# Fitting an antibody to an Hpt domain

Picture a patch of helices with a short loop at one edge, where hydrophobic side chains lie among charged ones. This is the surface our antibody Fv covers on an Hpt domain-containing protein from Planctomycetota.

Here is the target: MPVPPNTPGPQSQQSPIVSEFASDPDMAELVALFVQEMPARLASLKASWQSQELSEVQRLAHQIKGASGGYGFSQVGSAAAALEKSLIALSEGSSRSSTDELRSKFDELISLCQRVRT

And our starting antibody: VH: QVQLVQSGAEVKKPGASVKVSCKASGYISPKDIINWVRQATGQGLEWMGGMVPGFEIAGYAQKFQGRVTMTTNTAISTAYMELSSLRSEDTAVYYCVRASFYSSGGSRNSYLDPWGQGTLVTVSS VL: QSVLTQPPSASGTPGQRVTISCSGSSSNIGRYYVSWYQQLPGTAPKLLIYSNNKRPSGVPDRFSGSKSGTSASLAIGGLQSEDEADYYCAARDGPSPLTGVFGGGTRLTVL

Modelled complex:
Amino acid sequence: MPVPPNTPGPQSQQSPIVSEFASDPDMAELVALFVQEMPARLASLKASWQSQELSEVQRLAHQIKGASGGYGFSQVGSAAAALEKSLIALSEGSSRSSTDELRSKFDELISLCQRVRT
Amino acid sequence: QVQLVQSGAEVKKPGASVKVSCKASGYISPKDIINWVRQATGQGLEWMGGMVPGFEIAGYAQKFQGRVTMTTNTAISTAYMELSSLRSEDTAVYYCVRASFYSSGGSRNSYLDPWGQGTLVTVSS
Amino acid sequence: QSVLTQPPSASGTPGQRVTISCSGSSSNIGRYYVSWYQQLPGTAPKLLIYSNNKRPSGVPDRFSGSKSGTSASLAIGGLQSEDEADYYCAARDGPSPLTGVFGGGTRLTVL
């Protein structure tokens, strides 16, 4: 298993991403459930990527896309949508996306998911 | 108004599985929790679990842990409950129901409305 | 054994007031709101009371609910023959919003 690409340094710190609904009492507890579940989904994403099971990566990205917008994490939803779109195009033979471009979208999604907080 | 319409009655043998569907006639929001409740003939209501659609976050009553799986297909506004390793004691009417809620002090307090019409599952050899 | 305890039966004559108790604990009724459900024979349950004491549209005002400590009560005033049904209390139990518990149910007979 690869080690994380780097140890965080002072210049690589990133701010937490909180829900657009963080102050909505109707949503707060459900947002907390979403945030609590994210590490498990992130682990599944990473494992599927490592095993080159791209159809499973696509499925997981689809789930994250669908849920993130509803719980007020639109930035995460957009990144998941971009990854899903590239994976669908690749599976249909209709894209010229490079391996580097696909990896960049995956890394962006991973980075955003790691930052979600209540 | 949201209506919940369930799949039809099922007859199963012990050891089999059953999957009951529950289609919403309206929008299922991220705030909704879809719950499953069963009732054996002449018995009380038994809460089986609830599930937040989309991300499929489910919580199951301890009695059903390991035998029940709740899923959704949000594209068709449908929730599913699958119960495995069936035995005669699982003969019951199975209801899906939406948990509506009232927030107080940052906590959700829910009540169950509307209810589906129920699905009779009979387990017999 | 239900987590929420209700008497298994109750009875009254037309015009009387009947109460149905629901006893829980600090992990449910003591912390969360109570709802009540009426189930007529052969039908799905119907929401009767929510948020301890509120009635949805269409529920007559002779139905009322209350909560004190870890217990709740449903009161039916001006009892009518159509009130003969099974009644269930329910509440969230524990920290998860995804599950709850019902009382064992009370069969109300109108004599």
């Amino acid at each position: 298993m690869p080690v994380p690409p780097n140890t965080p340094g002072p210049q690589s710190q990133q701010s937490p991403i909180v829900s657009e609904f963080a102050s909505d009492p109707d949503m707060a507890e459900l947002v907390a459930l979403f945030v609590q579940e994210m590490p498990a989904r992130l682990a599944s994403l990473k494992a599927s990527w490592q095993s080159q099971e791209l159809s499973e990566v696509q499925r997981l990205a689809h789930q994250i896309k669908g849920a993130s917008g509803g719980y007020g994490f639109s930035q995460v939803g957009s990144a998941a949508a971009a990854l899903e779109k590239s994976l669908i195009a690749l599976s249909e033979g209709s894209s010229r996306s490079s391996t580097d471009e696909l990896r960049s979208k995956f890394d962006e999604l991973i980075s955003l998911c790691q930052r979600v907080r209540t | 108004q949201v209506q919940l319409v369930q799949s039809g009655a099922e007859v199963k043998k012990p050891g089999a599985s059953v999957k009951v569907s529950c289609k919403a006639s309206g929008y299922i929001s991220p705030k909704d929790i879809i719950n499953w409740v069963r009732q054996a003939t002449g018995q009380g209501l038994e809460w089986m679990g609830g599930m937040v659609p989309g991300f499929e976050i489910a919580g199951y009553a301890q009695k059903f842990q390991g035998r029940v799986t709740m899923t959704t297909n949000t594209a068709i506004s449908t929730a599913y409950m699958e119960l495995s390793s069936l035995r005669s004691e699982d003969t019951a009417v199975y209801y899906c129901v939406r948990a509506s809620f009232y927030s107080s002090g940052g906590s959700r307090n829910s009540y169950l409305d509307p209810w589906g019409q129920g699905t009779l599952v009979t387990v017999s050899s | 054994q239900s987590v929420l305890t209700q008497p298994p039966s109750a009875s009254g004559t037309p015009g009387q007031r009947v109460t149905i108790s629901c006893s829980g604990s600090s992990s449910n009724i003591g912390r969360y709101y109570v709802s009540w459900y009426q189930q007529l024979p052969g039908t799905a349950p119907k929401l009767l009371i929510y948020s301890n004491n509120k009635r949805p549209s269409g529920v007559p005002d002779r139905f009322s609910g209350s909560k004190s400590g870890t217990s709740a009560s449903l009161a039916i005033g001006g009892l009518q023959s159509e009130d003969e049904a099974d009644y269930y209390c329910a509440a969230r139990d524990g920290p998860s919003p995804l599950t709850g518990v019902f009382g064992g149910g009370t069969r109300l007979t109108v004599l």

Every structure is modelled, and every binding outcome is predicted from those models rather than measured. Numbering runs sequentially along each chain. Antibody residues are marked heavy or light; the rest are the target's.

## Around the antibody's loops

We begin with heavy P30L + heavy E56R + light L98P. The proline rests on G70 and makes a backbone hydrogen bond to Y71, the glutamate grazes R41 and Q63, and the leucine lies against L33. The result is a large predicted loss. No reliable bound structure emerges, so contacts cannot tell us why.

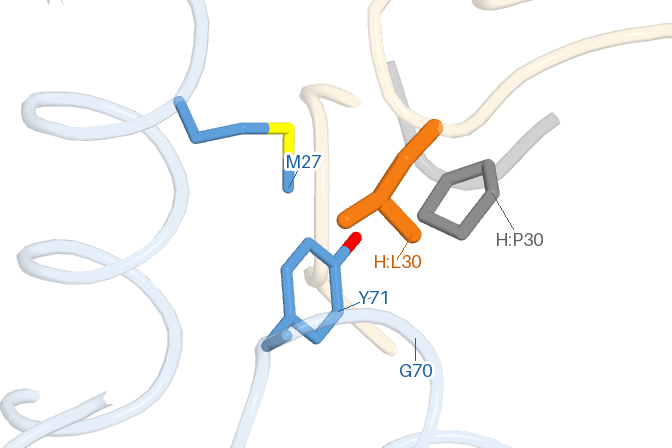
Heavy P30L near target G70 and Y71, with the old side chain gray, the new one orange and target residues blue. Dashes in these pictures mark polar contacts in a single prediction; the text counts only contacts that most of the models share.

Next comes heavy P30Q + heavy S103R + heavy G106R. Besides that proline, we replace a serine hydrogen-bonded to D26 and the P25 backbone, and a glycine skimming E29. This design is predicted to bind far more weakly than the start, and its placement is uncertain. Two arginines may be too bulky, even beside acidic residues.

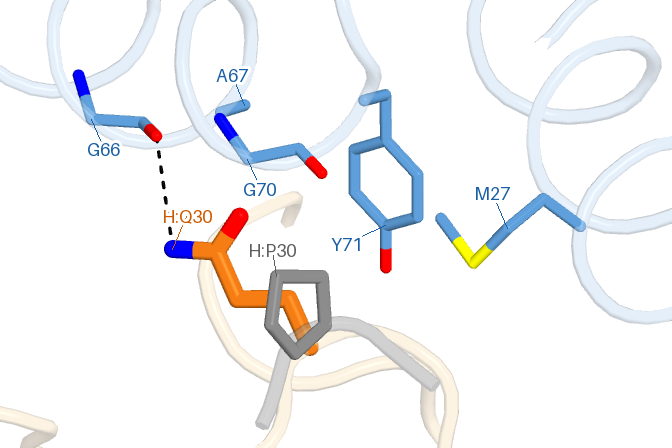
Heavy P30Q near target M27, G70 and Y71.

Now consider heavy I57L + heavy F101V + light P95K. The isoleucine contacts L33 and E37, the phenylalanine leans on D26, and the proline brushes E29. Together they are predicted to be deleterious. Leucine keeps both partners, but the shorter valine loses D26, lysine adds nothing, and heavy F55 slips from Q63 and I64. Thinner packing is the likely cost.

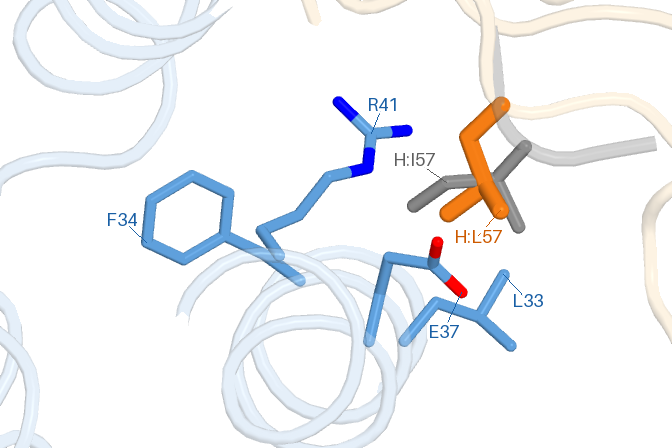
Heavy I57L beside target L33 and E37.

With heavy G54N + heavy E56T + heavy S103L, we change a glycine just reaching Q63 and A67, the glutamate near R41, and the serine bonded to P25 and D26. Predicted binding falls sharply, with no dependable pose. Leucine cannot supply serine's hydroxyl, but any of the three could be responsible.

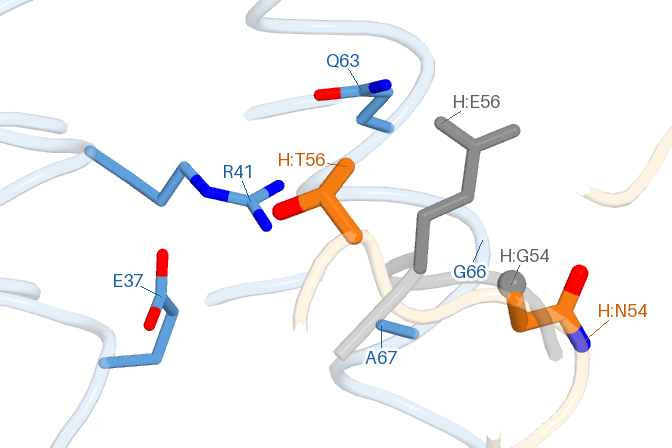
Heavy G54N + heavy E56T near target R41, Q63 and A67.

## The helical face around L33 and F34

Take heavy F55M alone. This CDR-H2 phenylalanine nestles among F34, E37, R41, Q63, I64 and A67, with a backbone hydrogen bond to R41. The mutation is predicted to be strongly deleterious. Methionine keeps that bond but packs against only F34 and Y71, although heavy E56 gains a hydrogen bond to Q63. In this loop, it apparently fills the space less well than the ring.

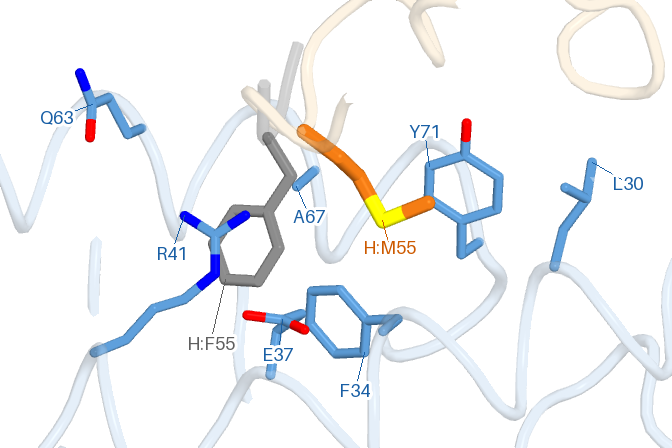
Heavy F55M among target F34, R41 and Y71.

What about light L98K, which replaces the leucine against L33? We get a large predicted loss and no trustworthy pose. A charged side chain probably makes a poor partner for that hydrophobic spot.

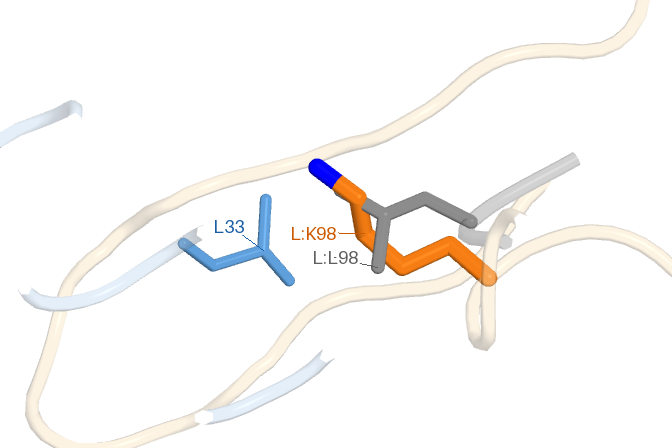
Light L98K beside target L33.

Heavy E56F + heavy F101Y + light L98F changes the residues facing R41 and Q63, D26, and L33, respectively. Much weaker binding is predicted, and the complex is unresolved. Larger aromatic groups might crowd the interface, though we have no contacts to confirm it.

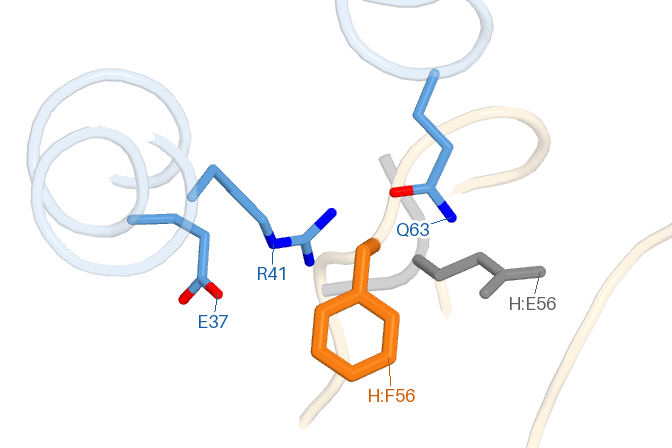
Heavy E56F near target E37, R41 and Q63.

In heavy F55E + heavy F101Y + light P95L, we alter the rings against F34 and D26 and the proline beside E29. The predicted loss is severe, leaving no credible pose. One suspect is the new glutamate, whose charge would sit among hydrophobic residues and near E37.

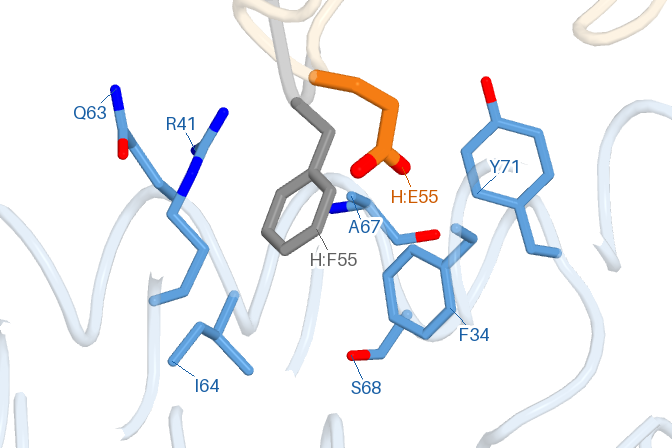
Heavy F55E among target F34, R41, I64 and A67.

## The surface around G70 and Y71

Still working from the start, we try heavy P30N + heavy V52S + heavy F101L. Proline and valine both contact Y71, while phenylalanine meets D26. The combination is predicted to be highly deleterious. Its geometry is uncertain, but two polar replacements may remove useful packing around the tyrosine.

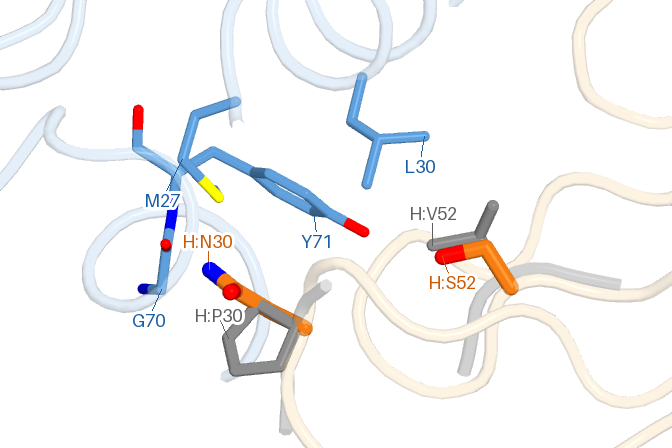
Heavy P30N + heavy V52S near target L30, G70 and Y71.

Heavy G54F puts a ring on the glycine that hardly reaches Q63 and A67. It is predicted to be beneficial, and this becomes the best design so far. The phenylalanine covers G70 and Y71; because G70 has no side chain, it plausibly lets a ring lie close to the helix. Heavy I33 also gains L30, and heavy E56 and heavy S103 add backbone hydrogen bonds to R41 and D26, while heavy F101 eases off D26.

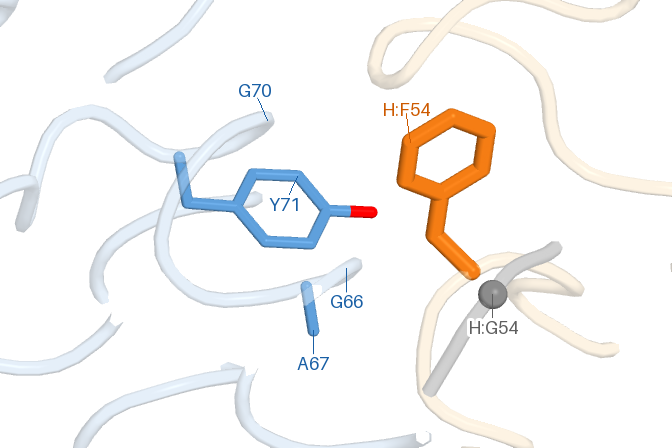
Heavy G54F beside target A67, G70 and Y71.

Onto that design go heavy V52I + heavy F55M + heavy F101H. The valine now only grazes L30, L33 and Y71, heavy F55 holds its site by F34, and heavy F101 skims D26 and L30. We see a predicted gain, so all three carry forward. Methionine contacts L30, L33, F34 and Y71 and keeps the R41 bond, while the other two remain marginal. Remember that heavy F55M alone gives a large predicted loss. Perhaps the neighbouring ring now complements it, but we cannot separate the three mutations.

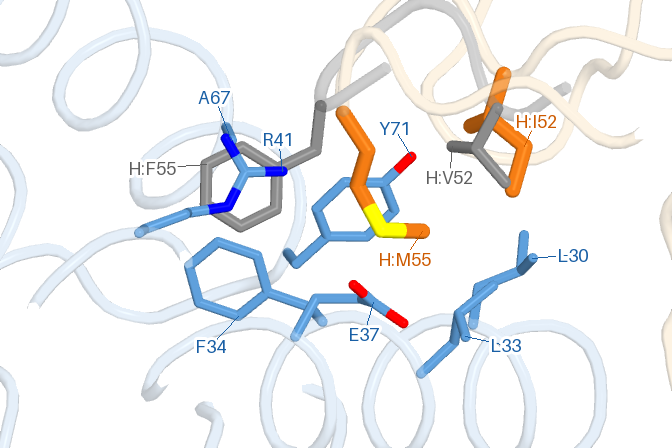
Heavy V52I + heavy F55M among target L30, L33, F34 and Y71.

## From E29 across to Y71

Our next design is heavy P30A + light R92S + light P97K. The heavy proline sits on G70 and Y71, the arginine forms a salt bridge with E29, and the light proline presses against E29. It is predicted to bind much more weakly than the best design so far. Alanine preserves its predecessor's contacts, but the salt bridge disappears, lysine scarcely reaches E29, and heavy S107 loses its hydrogen bond there. That suggests the damage centres on E29.

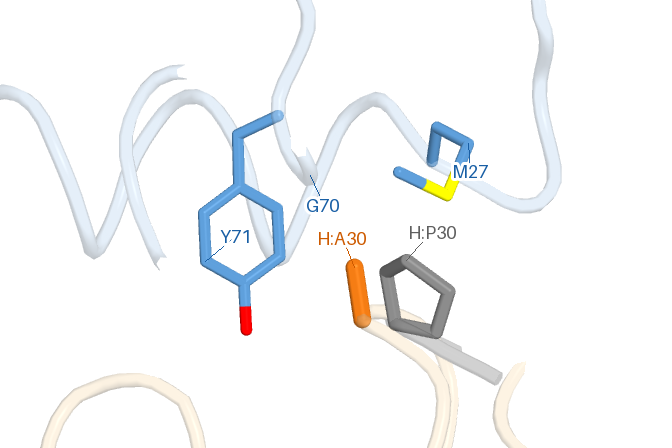
Heavy P30A near target M27, G70 and Y71.

Then we have heavy I57M + heavy R108G + light G100Q. The isoleucine now contacts E37, and neither other residue has a steady partner. Tighter binding is predicted, making this the best design so far. Methionine spans L33 and E37, heavy H101 settles against E29 and L30, and heavy S103 against P25, though heavy S107 loses its E29 bond. Glycine just brushes E29 and glutamine has no lasting contact. Methionine's reach or a more flexible CDR-H3 could explain the gain.

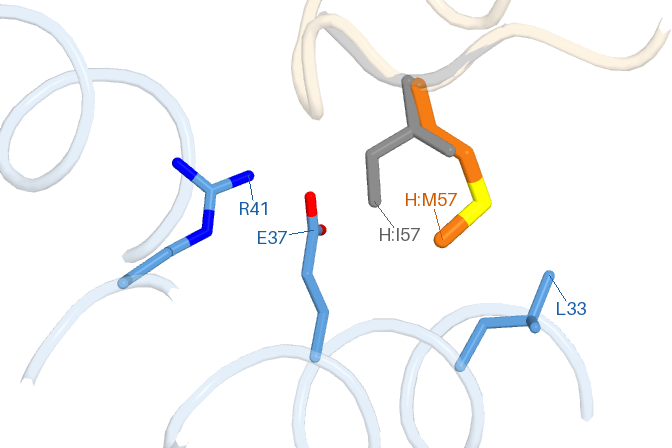
Heavy I57M beside target L33, E37 and R41.

From there, heavy F54M + heavy Y102H + light R92H replaces the ring over G70 and Y71, a tyrosine grazing D26, and the arginine paired with E29. A large predicted loss follows. Methionine retains only Y71, the salt bridge goes, and heavy H101 leaves E29. Losing the ring and losing the charge may both matter.

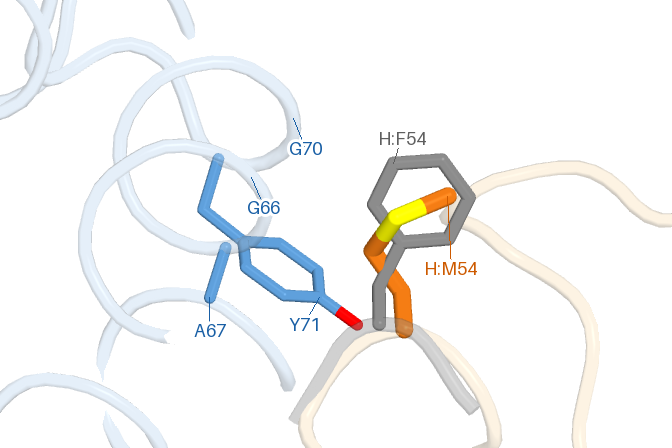
Heavy F54M beside target G70 and Y71.

Now try heavy I52L + heavy F54Y + heavy S103M. The isoleucine lightly touches L30, L33 and Y71, the ring covers G70 and Y71, and the serine contacts P25 with a backbone bond to D26. This set is predicted to be neutral and is not kept. Tyrosine preserves the ring's contacts, and methionine keeps the backbone bond while adding packing on D26. Leucine gains L30 as heavy M55 loses it, and heavy K31 gains a salt bridge to D24. These changes may roughly cancel.

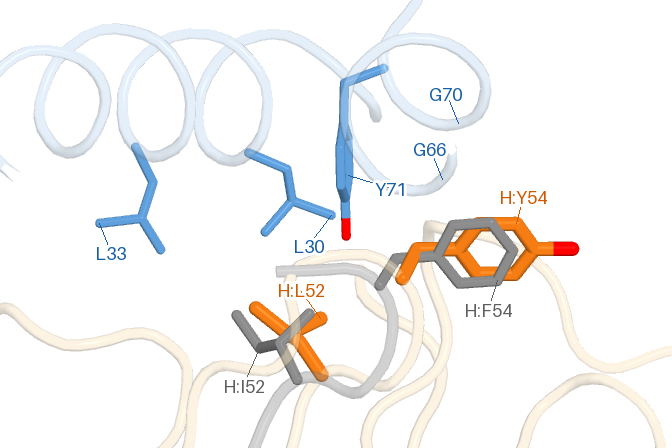
Heavy I52L + heavy F54Y near target L30, G70 and Y71.

## The whole interface

The best design overall carries heavy V52I + heavy G54F + heavy F55M + heavy I57M + heavy F101H + heavy R108G + light G100Q. It is predicted to bind far more tightly than the start.

Here is its sequence: VH: QVQLVQSGAEVKKPGASVKVSCKASGYISPKDIINWVRQATGQGLEWMGGMIPFMEMAGYAQKFQGRVTMTTNTAISTAYMELSSLRSEDTAVYYCVRASHYSSGGSGNSYLDPWGQGTLVTVSS VL: QSVLTQPPSASGTPGQRVTISCSGSSSNIGRYYVSWYQQLPGTAPKLLIYSNNKRPSGVPDRFSGSKSGTSASLAIGGLQSEDEADYYCAARDGPSPLTQVFGGGTRLTVL

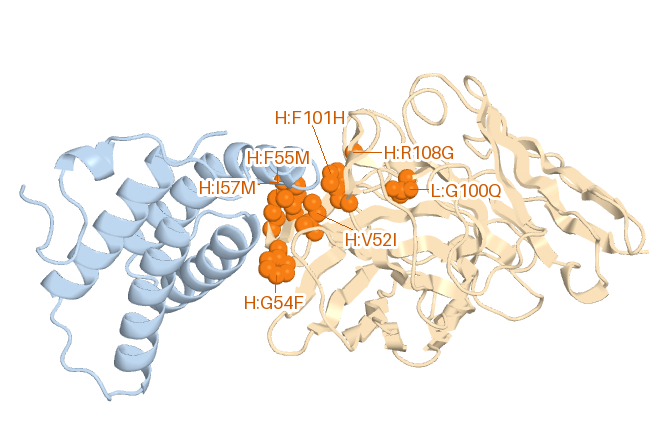
The final complex, with the target pale blue, the antibody pale orange and side chains that differ from the start as orange spheres.

So what does this target want? The predictions favor an aromatic ring at heavy 54 over G70 and Y71, the one gain isolated by a single mutation. Beside it they favor hydrophobic side chains at heavy 55 and 57, covering L30, L33 and F34, although methionine at heavy 55 appears to depend on its neighbours.

Around that core, the favored design keeps heavy P30 against Y71, heavy H101 against E29 and L30, and a backbone bond from heavy 103 to D26. Positive charges at heavy K31 and light R92 meet D26 and E29. The predictions argue against lysine at light 98 and, less directly because those mutations come in groups, against an acid at heavy 55 or giving up the E29 salt bridge.